Mutating a minibinder against a class I SAM-dependent methyltransferase

The starting design is a 77-residue minibinder that lays one of its strands alongside a strand of its target, a class I SAM-dependent methyltransferase. Every structure and effect described here is predicted, and none comes from measurement.

Target: MTLLTETSLEPFIALLKAQGRHAVLDVCCGPGDDGLRFVQAGIHYTGVDPFDGNVRYAMARRLSVSVAEPSRLPFAANTFPAVWAVQSLEGLTADQAEDVMRELERVAEPGAPIAVVLP

Starting binder: SIFEILKKLKDGGFKIIIYTNKEEVARKIKELFKDADNVKVFYIENEKDYEKFQKVVSSEAPNFAIFIDSDEELKNQ

Backbone model:
């Protein structure tokens, strides 16, 4: 019942629609579960994950994904109107997490929402 | 640690909105960053709280909307 106990995909999608944002980058997308939901909602989806197995699985689900490290994203600055990165900080030291968050900010358009979870 | 990450983001000047469903976490973060004008913290207990949070995110256009899931590290700091 409570979408409010975690960073939830549905509230984030609602935020994007309210702000007129029609595309998202999913950083550390895993096998693509969230990607399927973004596509279902009519949001243009791009995903990356550092593990080839995850990317192959997500590609088999017809998602637009590629292999990349979250600390060195293969995109130009100011490319994405929204960033979904809720698994990007797992297992990182403070310095590593900072490197990832600076990359997330770099690829995001000014004012774009960037969702992360601090485990 | 969570604390170190948040401190680096605050000092880096990022506009940050933090939310959590854990009252102790919200209280601790509010105290730690009470003088920072680039950090806002919300305790979200119900859907009405979340609606207020969504309005703030829409109006403030933060660089980061951060969910904090655990209070274990904060207790050890």
């Amino acid at each position: 019942m409570t979408l409010l106990t975690e960073t939830s995909l549905e509230p984030f999608i609602a935020l994007l629609k309210a702000q007129g944002r029609h595309a998202v980058l999913d950083v550390c997308c895993g096998p693509g579960d969230d990607g399927l939901r973004f596509v279902q909602a009519g949001i243009h989806y791009t995903g990356v994950d550092p593990f080839d197995g995850n990317v192959r699985y997500a590609m088999a689900r017809r998602l637009s994904v590629s292999v990349a490290e979250p600390s060195r994203l293969p995109f130009a600055a100011n490319t994405f109107p929204a960033v979904w990165a809720v698994q990007s900080l797992e297992g990182l030291t403070a310095d590593q997490a900072e490197d990832v968050m600076r990359e997330l900010e770099r690829v995001a358009e000014p004012g774009a929402p960037i969702a992360v979870v601090l485990p | 640690s969570i604390f170190e990450i948040l401190k680096k983001l605050k000092d880096g000047g990022f506009k940050i909105i933090i939310y959590t469903n854990k009252e102790e976490v919200a209280r601790k973060i509010k105290e730690l960053f009470k003088d920072a004008d680039n950090v806002k913290v919300f305790y979200i207990e119900n859907e009405k709280d979340y609606e207020k949070f969504q309005k703030v995110v829409s109006s403030e256009a933060p660089n980061f909307a951060i969910f904090i899931d655990s209070d274990e590290e904060l207790k050890n700091q």

In the binder's third strand, A65 and F67 form backbone hydrogen bonds along target I114, V116 and L118. On one side, binder helix 1 sets I2, I5, L6 and L9 against a patch that includes target M101 and L118, while its K8 forms salt bridges with target D95 and E98. On the other, Y50 and V57 of binder helix 3 meet the target's N-terminal helical region at L4, P11 and L15. Each trial mutates the parent, meaning the best binder so far.

1. Q: What does A65I do in the binder's third strand? A: It is predicted to strengthen binding greatly, and this design becomes the parent. The backbone hydrogen bonds to target I114 and V116 persist. Binder F53 gains target P11 and binder F67 gains target S8, while binder I44 and Y50 leave target L4. Isoleucine favors strands and adds nonpolar bulk, which may seat this segment better.

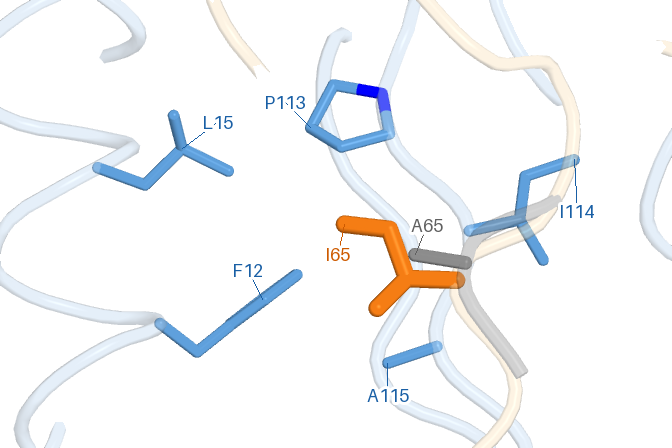
A65I beside target F12, L15, I114 and A115, with the old side chain gray, the new one orange and target residues blue. Dashes in these pictures mark polar contacts in a single prediction; some don't hold up in repeat predictions, and the text doesn't count them.

2. Q: How does K8L+V57I, in helices 1 and 3, fare? A: The pair is predicted to weaken binding and is dropped. Leucine still touches target E98 but cannot form the lysine's salt bridges to target D95 and E98. Binder I57 meets target L15 as valine did. Lost charge pairing is a plausible cause, though neither mutation is tested alone.

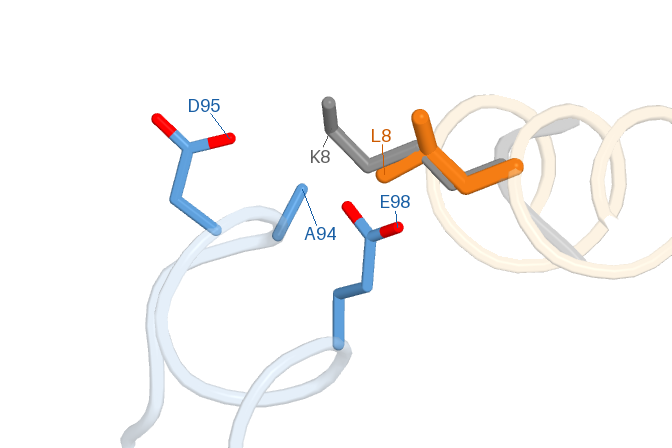
K8L with target A94, D95 and E98.

3. Q: What follows from the loop mutation N21E? A: It is predicted to be tolerated, with about the same binding, so the parent stays. Glutamate rests against target L4, which asparagine only grazes. Binder Y50 gains a hydrogen bond to the backbone of target P11, while binder F53 loses that proline. The rearrangements appear to bring no net benefit.

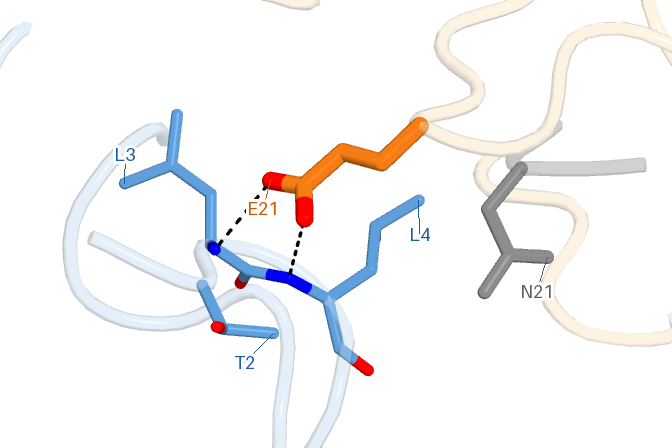
N21E near target T2, L3 and L4.

4. Q: What is the effect of S58L+F64M, in helix 3 and the third strand? A: Together they are predicted to be advantageous, and both are carried forward. Binder L58 lies against target A14 and L15, where serine hardly reaches the surface. Binder M64 keeps target M101 and I114 but gives up V116. Better nonpolar cover of the target helix may explain the gain, but the credit cannot be divided.

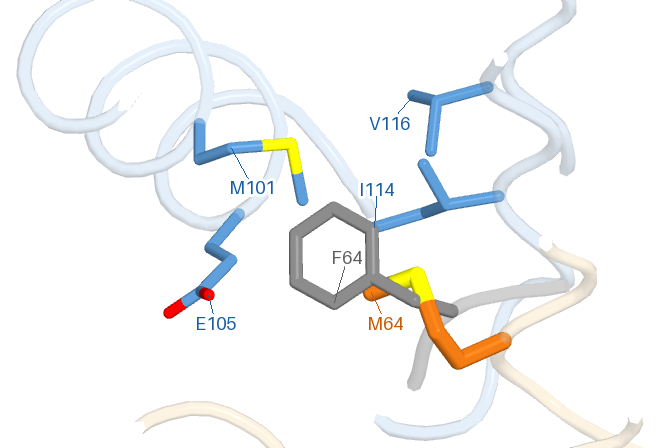
F64M among target M101, E105, I114 and V116.

5. Q: How does Y50F in helix 3 compare with the parent? A: It is predicted to weaken binding, so tyrosine stays. The ring keeps target P11 but trades target E10 for T7. Since only a hydroxyl is removed, that polar tip may help position the ring, although the contacts do not settle the reason.

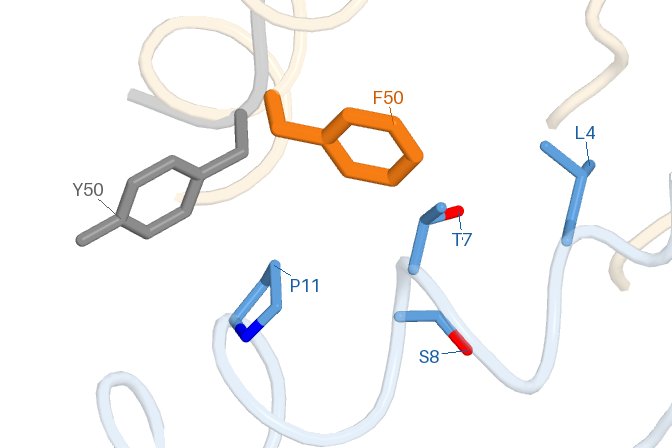
Y50F near target L4, T7, S8 and P11, with the old binder laid onto the new pose.

6. Q: What happens with M64F+D69E, in the third strand and the following loop? A: The combination is predicted to be damaging and is not kept. Binder F64 touches target M101 and I114 just as methionine does. The longer binder E69 hydrogen-bonds to target T2 and the backbone of target L4, where aspartate makes only glancing contact. However, binder F53 and Q54 lose target P11, so gains at the loop may come at the expense of helix 3.

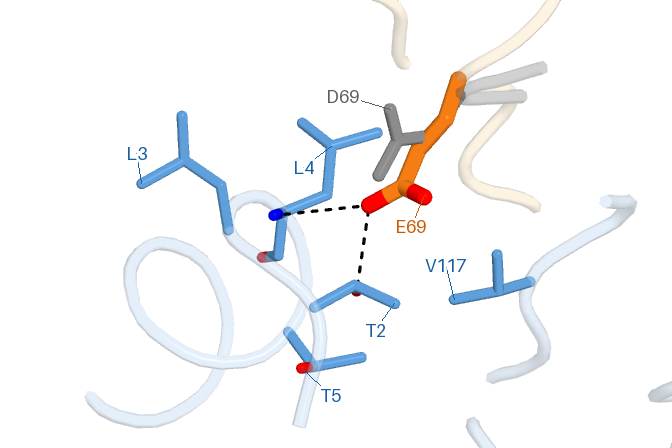
D69E with target T2, L4 and V117.

7. Q: What does V57A+I65R do in helix 3 and the third strand? A: It is predicted to weaken binding sharply, and the parent stands. Binder A57 scarcely reaches target L15. Binder R65 touches that leucine but loses the isoleucine's contacts with target F12 and A115, along with the backbone hydrogen bond to target V116. A charge probably suits this nonpolar site poorly, and shrinking the valine may add to the cost.

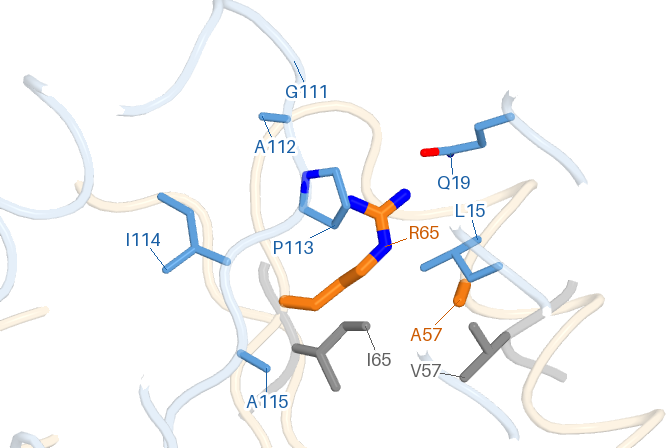
V57A+I65R near target L15, Q19, I114 and A115.

8. Q: How does F53W in helix 3 affect binding? A: Predicted binding is essentially unchanged, and the mutation is not adopted. Tryptophan keeps the phenylalanine's contact with target P11 and loses the one with target S8. There seems to be room for a larger ring, but no reward for it.

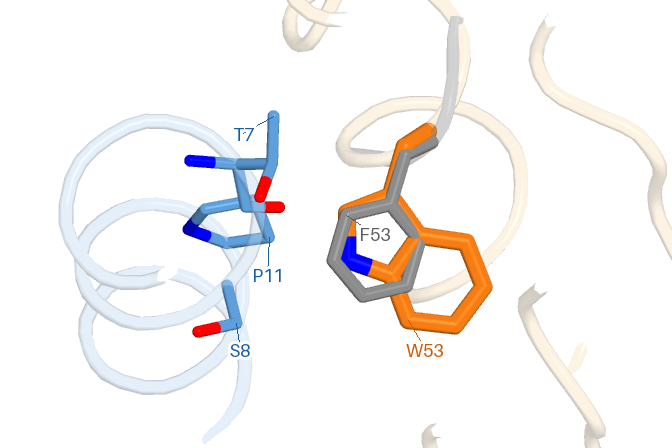
F53W beside target T7, S8 and P11.

9. Q: What comes of the loop mutations F14L+S70I? A: They are predicted to be very damaging and are discarded. Binder L14 still meets target E105, while binder I70 loses the serine's faint touch on target P119. Elsewhere, contacts with target S8, A14 and G111 disappear. The modest changes at the mutated sites do not readily explain so large an effect.

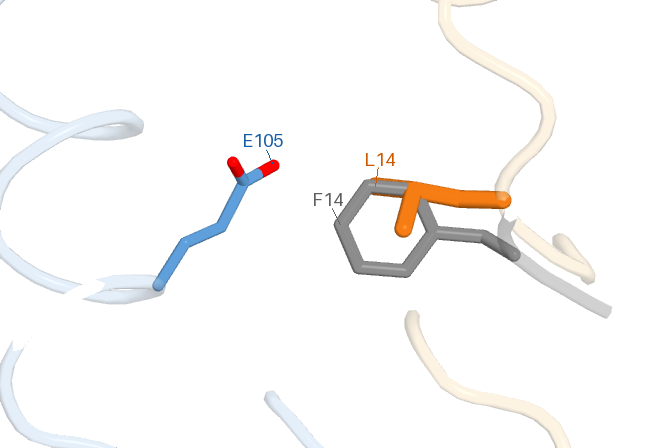
F14L next to target E105.

10. Q: How does G12A+Q54H, in a loop and helix 3, turn out? A: This pair is predicted to weaken binding greatly, so the parent remains. Binder residue 12 has no stable target contact in either form. Binder H54 keeps target A14 but loses target P11. That loss may matter, or alanine may strain a loop that needs glycine's flexibility; the trial cannot separate the two.

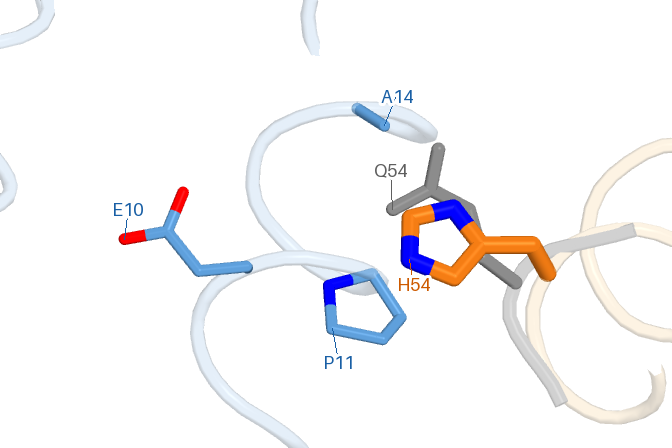
Q54H with target E10, P11 and A14.

11. Q: What is the result of S1A+F53A+Q54E+V57M, at the N-terminus and in helix 3? A: The set is predicted to strengthen binding and gives the new parent. Neither new alanine holds a target contact, and binder E54 keeps target P11 and A14. Binder M57 spans target P11 and L15, perhaps replacing the cover that the removed ring gave the proline. Binder F67 also gains target W84, and binder D69 gains a hydrogen bond to target T2. No single mutation can be credited.

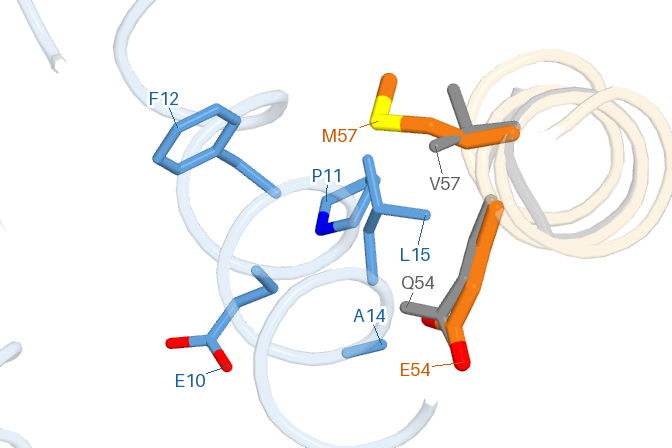
Q54E+V57M facing target P11, A14 and L15.

12. Q: What does D69T do in the loop after the third strand? A: It is predicted to be severely damaging and is rejected. Threonine loses the aspartate's hydrogen bond and contact with target T2, only brushing target L3, and the binder adopts a different pose. The carboxylate may help hold the binder's orientation.

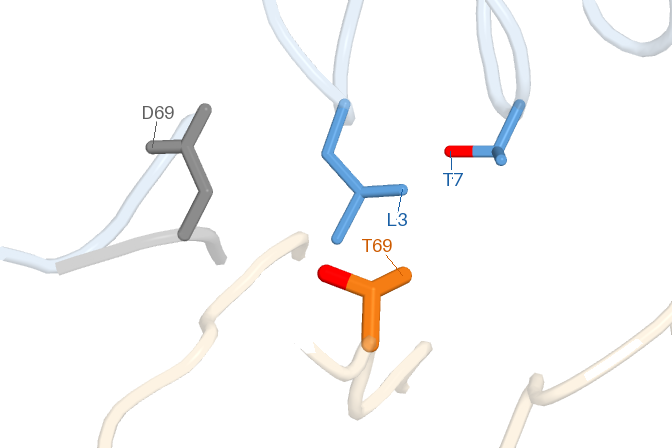
D69T near target L3 and T7, with the old binder laid onto the new pose.

13. Q: And N63D, in the loop before that strand? A: This mutation is predicted to weaken binding, so asparagine is retained. The backbone hydrogen bond to target I114 survives, but contact with target G111 goes. The side chains are similar in size, which suggests that a negative charge is unwelcome beside this target loop.

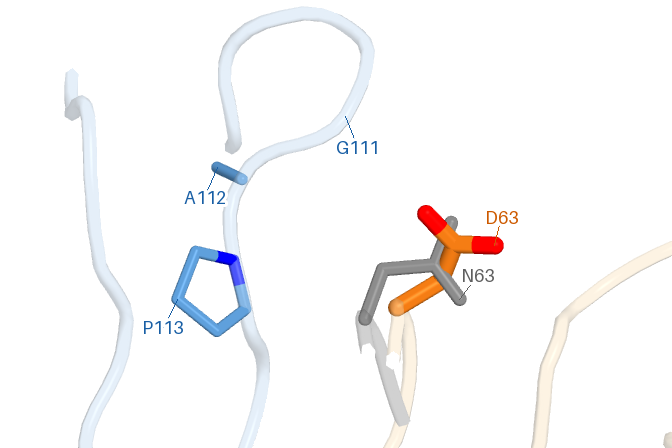
N63D beside target G111, A112 and P113.

14. Q: How does E4S+D69T, in helix 1 and the loop after the third strand, fare? A: It is predicted to weaken binding greatly, and neither mutation is kept. Serine removes a like-charge approach between binder E4 and target E98. Binder T69 touches target L4 but loses the bond to target T2, and the pose changes. D69T alone carries a large penalty, and relieving the repulsion evidently does not rescue it.

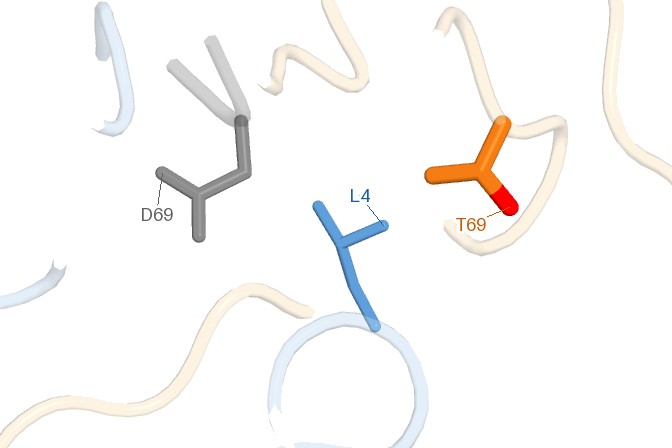
D69T near target L4, with the old binder laid onto the new pose.

15. Q: What is the effect of A53W in helix 3? A: Tryptophan is predicted to be tolerated without real gain, so alanine stays. The ring skims target P11, where alanine has no lasting contact, and binder I65 picks up target P113. Together with trial 8, this suggests that bulk at binder position 53 matters little.

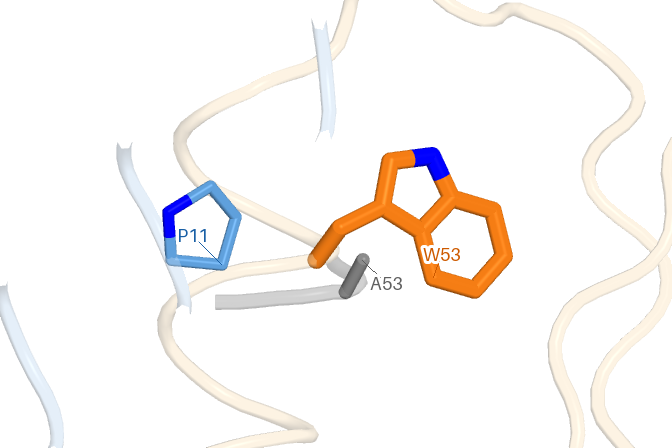
A53W next to target P11.

16. Q: What happens when the loop mutations N21E+N63D are combined? A: They are predicted to be highly damaging and are dropped. As in the separate trials, binder E21 reaches target L4 and binder D63 loses target G111. Binder D69 now also exchanges its hydrogen bond to target T2 for a backbone bond to target L118. That shift may help explain why the pair fares worse than either mutation alone.

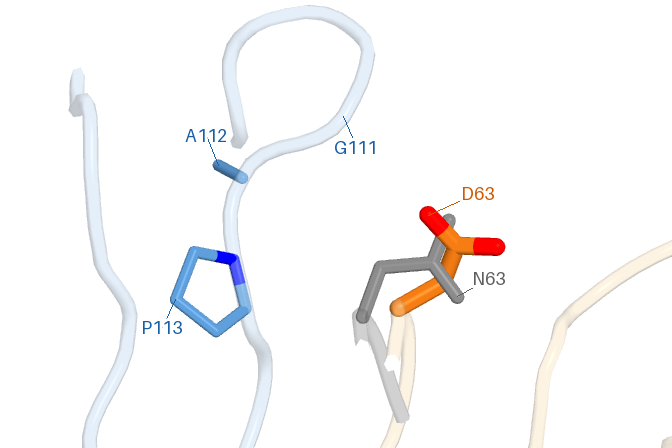
N63D with target G111, A112 and P113.

17. Q: What does L6M+Y50L do in helices 1 and 3? A: The pair is predicted to weaken binding, leaving the parent in place. Binder M6 preserves the contact with target L118, whereas binder L50 keeps target T7 but no longer reaches target L4. A preference for tyrosine would agree with trial 5, though L6M may contribute.

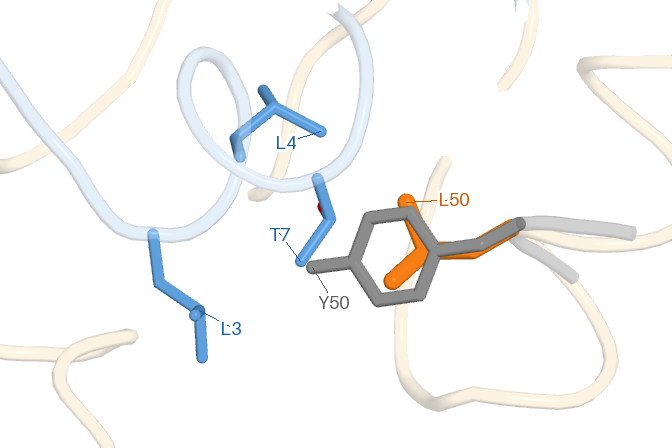
Y50L near target L3, L4 and T7.

18. Q: How does the loop mutation D69L compare with the parent? A: It is predicted to weaken binding severely and is not adopted. Leucine settles against target L4, the hydrogen bond to target T2 is lost, and the binder sits differently. As with threonine, nonpolar contact seems a poor substitute for the aspartate's polar link.

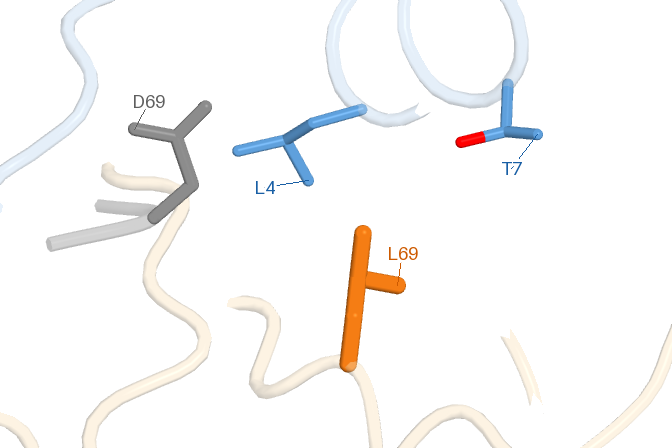
D69L near target L4 and T7, with the old binder laid onto the new pose.

The best design overall comes from trial 11 and carries S1A+F53A+Q54E+V57M+S58L+F64M+A65I. It is predicted to bind far better than the starting design, and its interface is modelled with confidence.

Final binder: AIFEILKKLKDGGFKIIIYTNKEEVARKIKELFKDADNVKVFYIENEKDYEKAEKVMLSEAPNMIIFIDSDEELKNQ

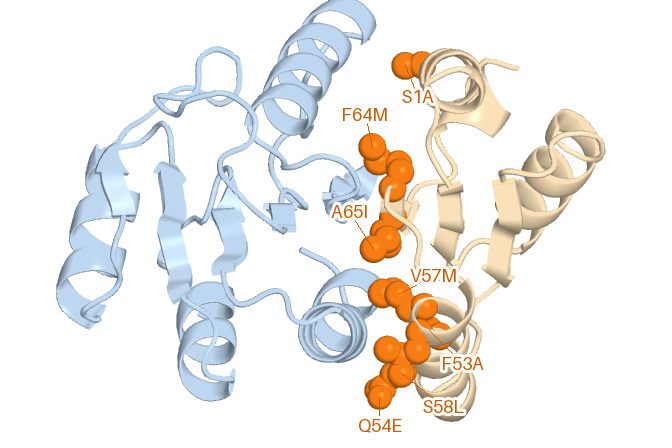
The final complex, with the target pale blue, the binder pale orange and side chains that differ from the start shown as orange spheres.

The predictions favor a binder that pairs a strand with target I114, V116 and L118 and surrounds that pairing with nonpolar side chains. The clearest single gain is isoleucine at binder position 65, against target F12 and A115. Binder F67, never varied, fills a broad site that includes target W84, V86 and V117, while binder M64 and the aliphatic residues of helix 1 cover target M101 and L118.

Along the target helix bearing P11, A14 and L15, the favored design uses methionine and leucine at binder positions 57 and 58, although each arrives with other mutations. Tyrosine is preferred at binder position 50, and position 53 accepts small or large side chains.

At the edges, the predictions favor specific polar residues: binder D69 bonded to target T2, neutral binder N63 beside target G111, and probably binder K8 paired with target E98. They argue against threonine or leucine at binder position 69, aspartate at 63 and phenylalanine at 50. On the evidence of paired mutations only, they also disfavor arginine at binder position 65 and a shorter side chain at 57.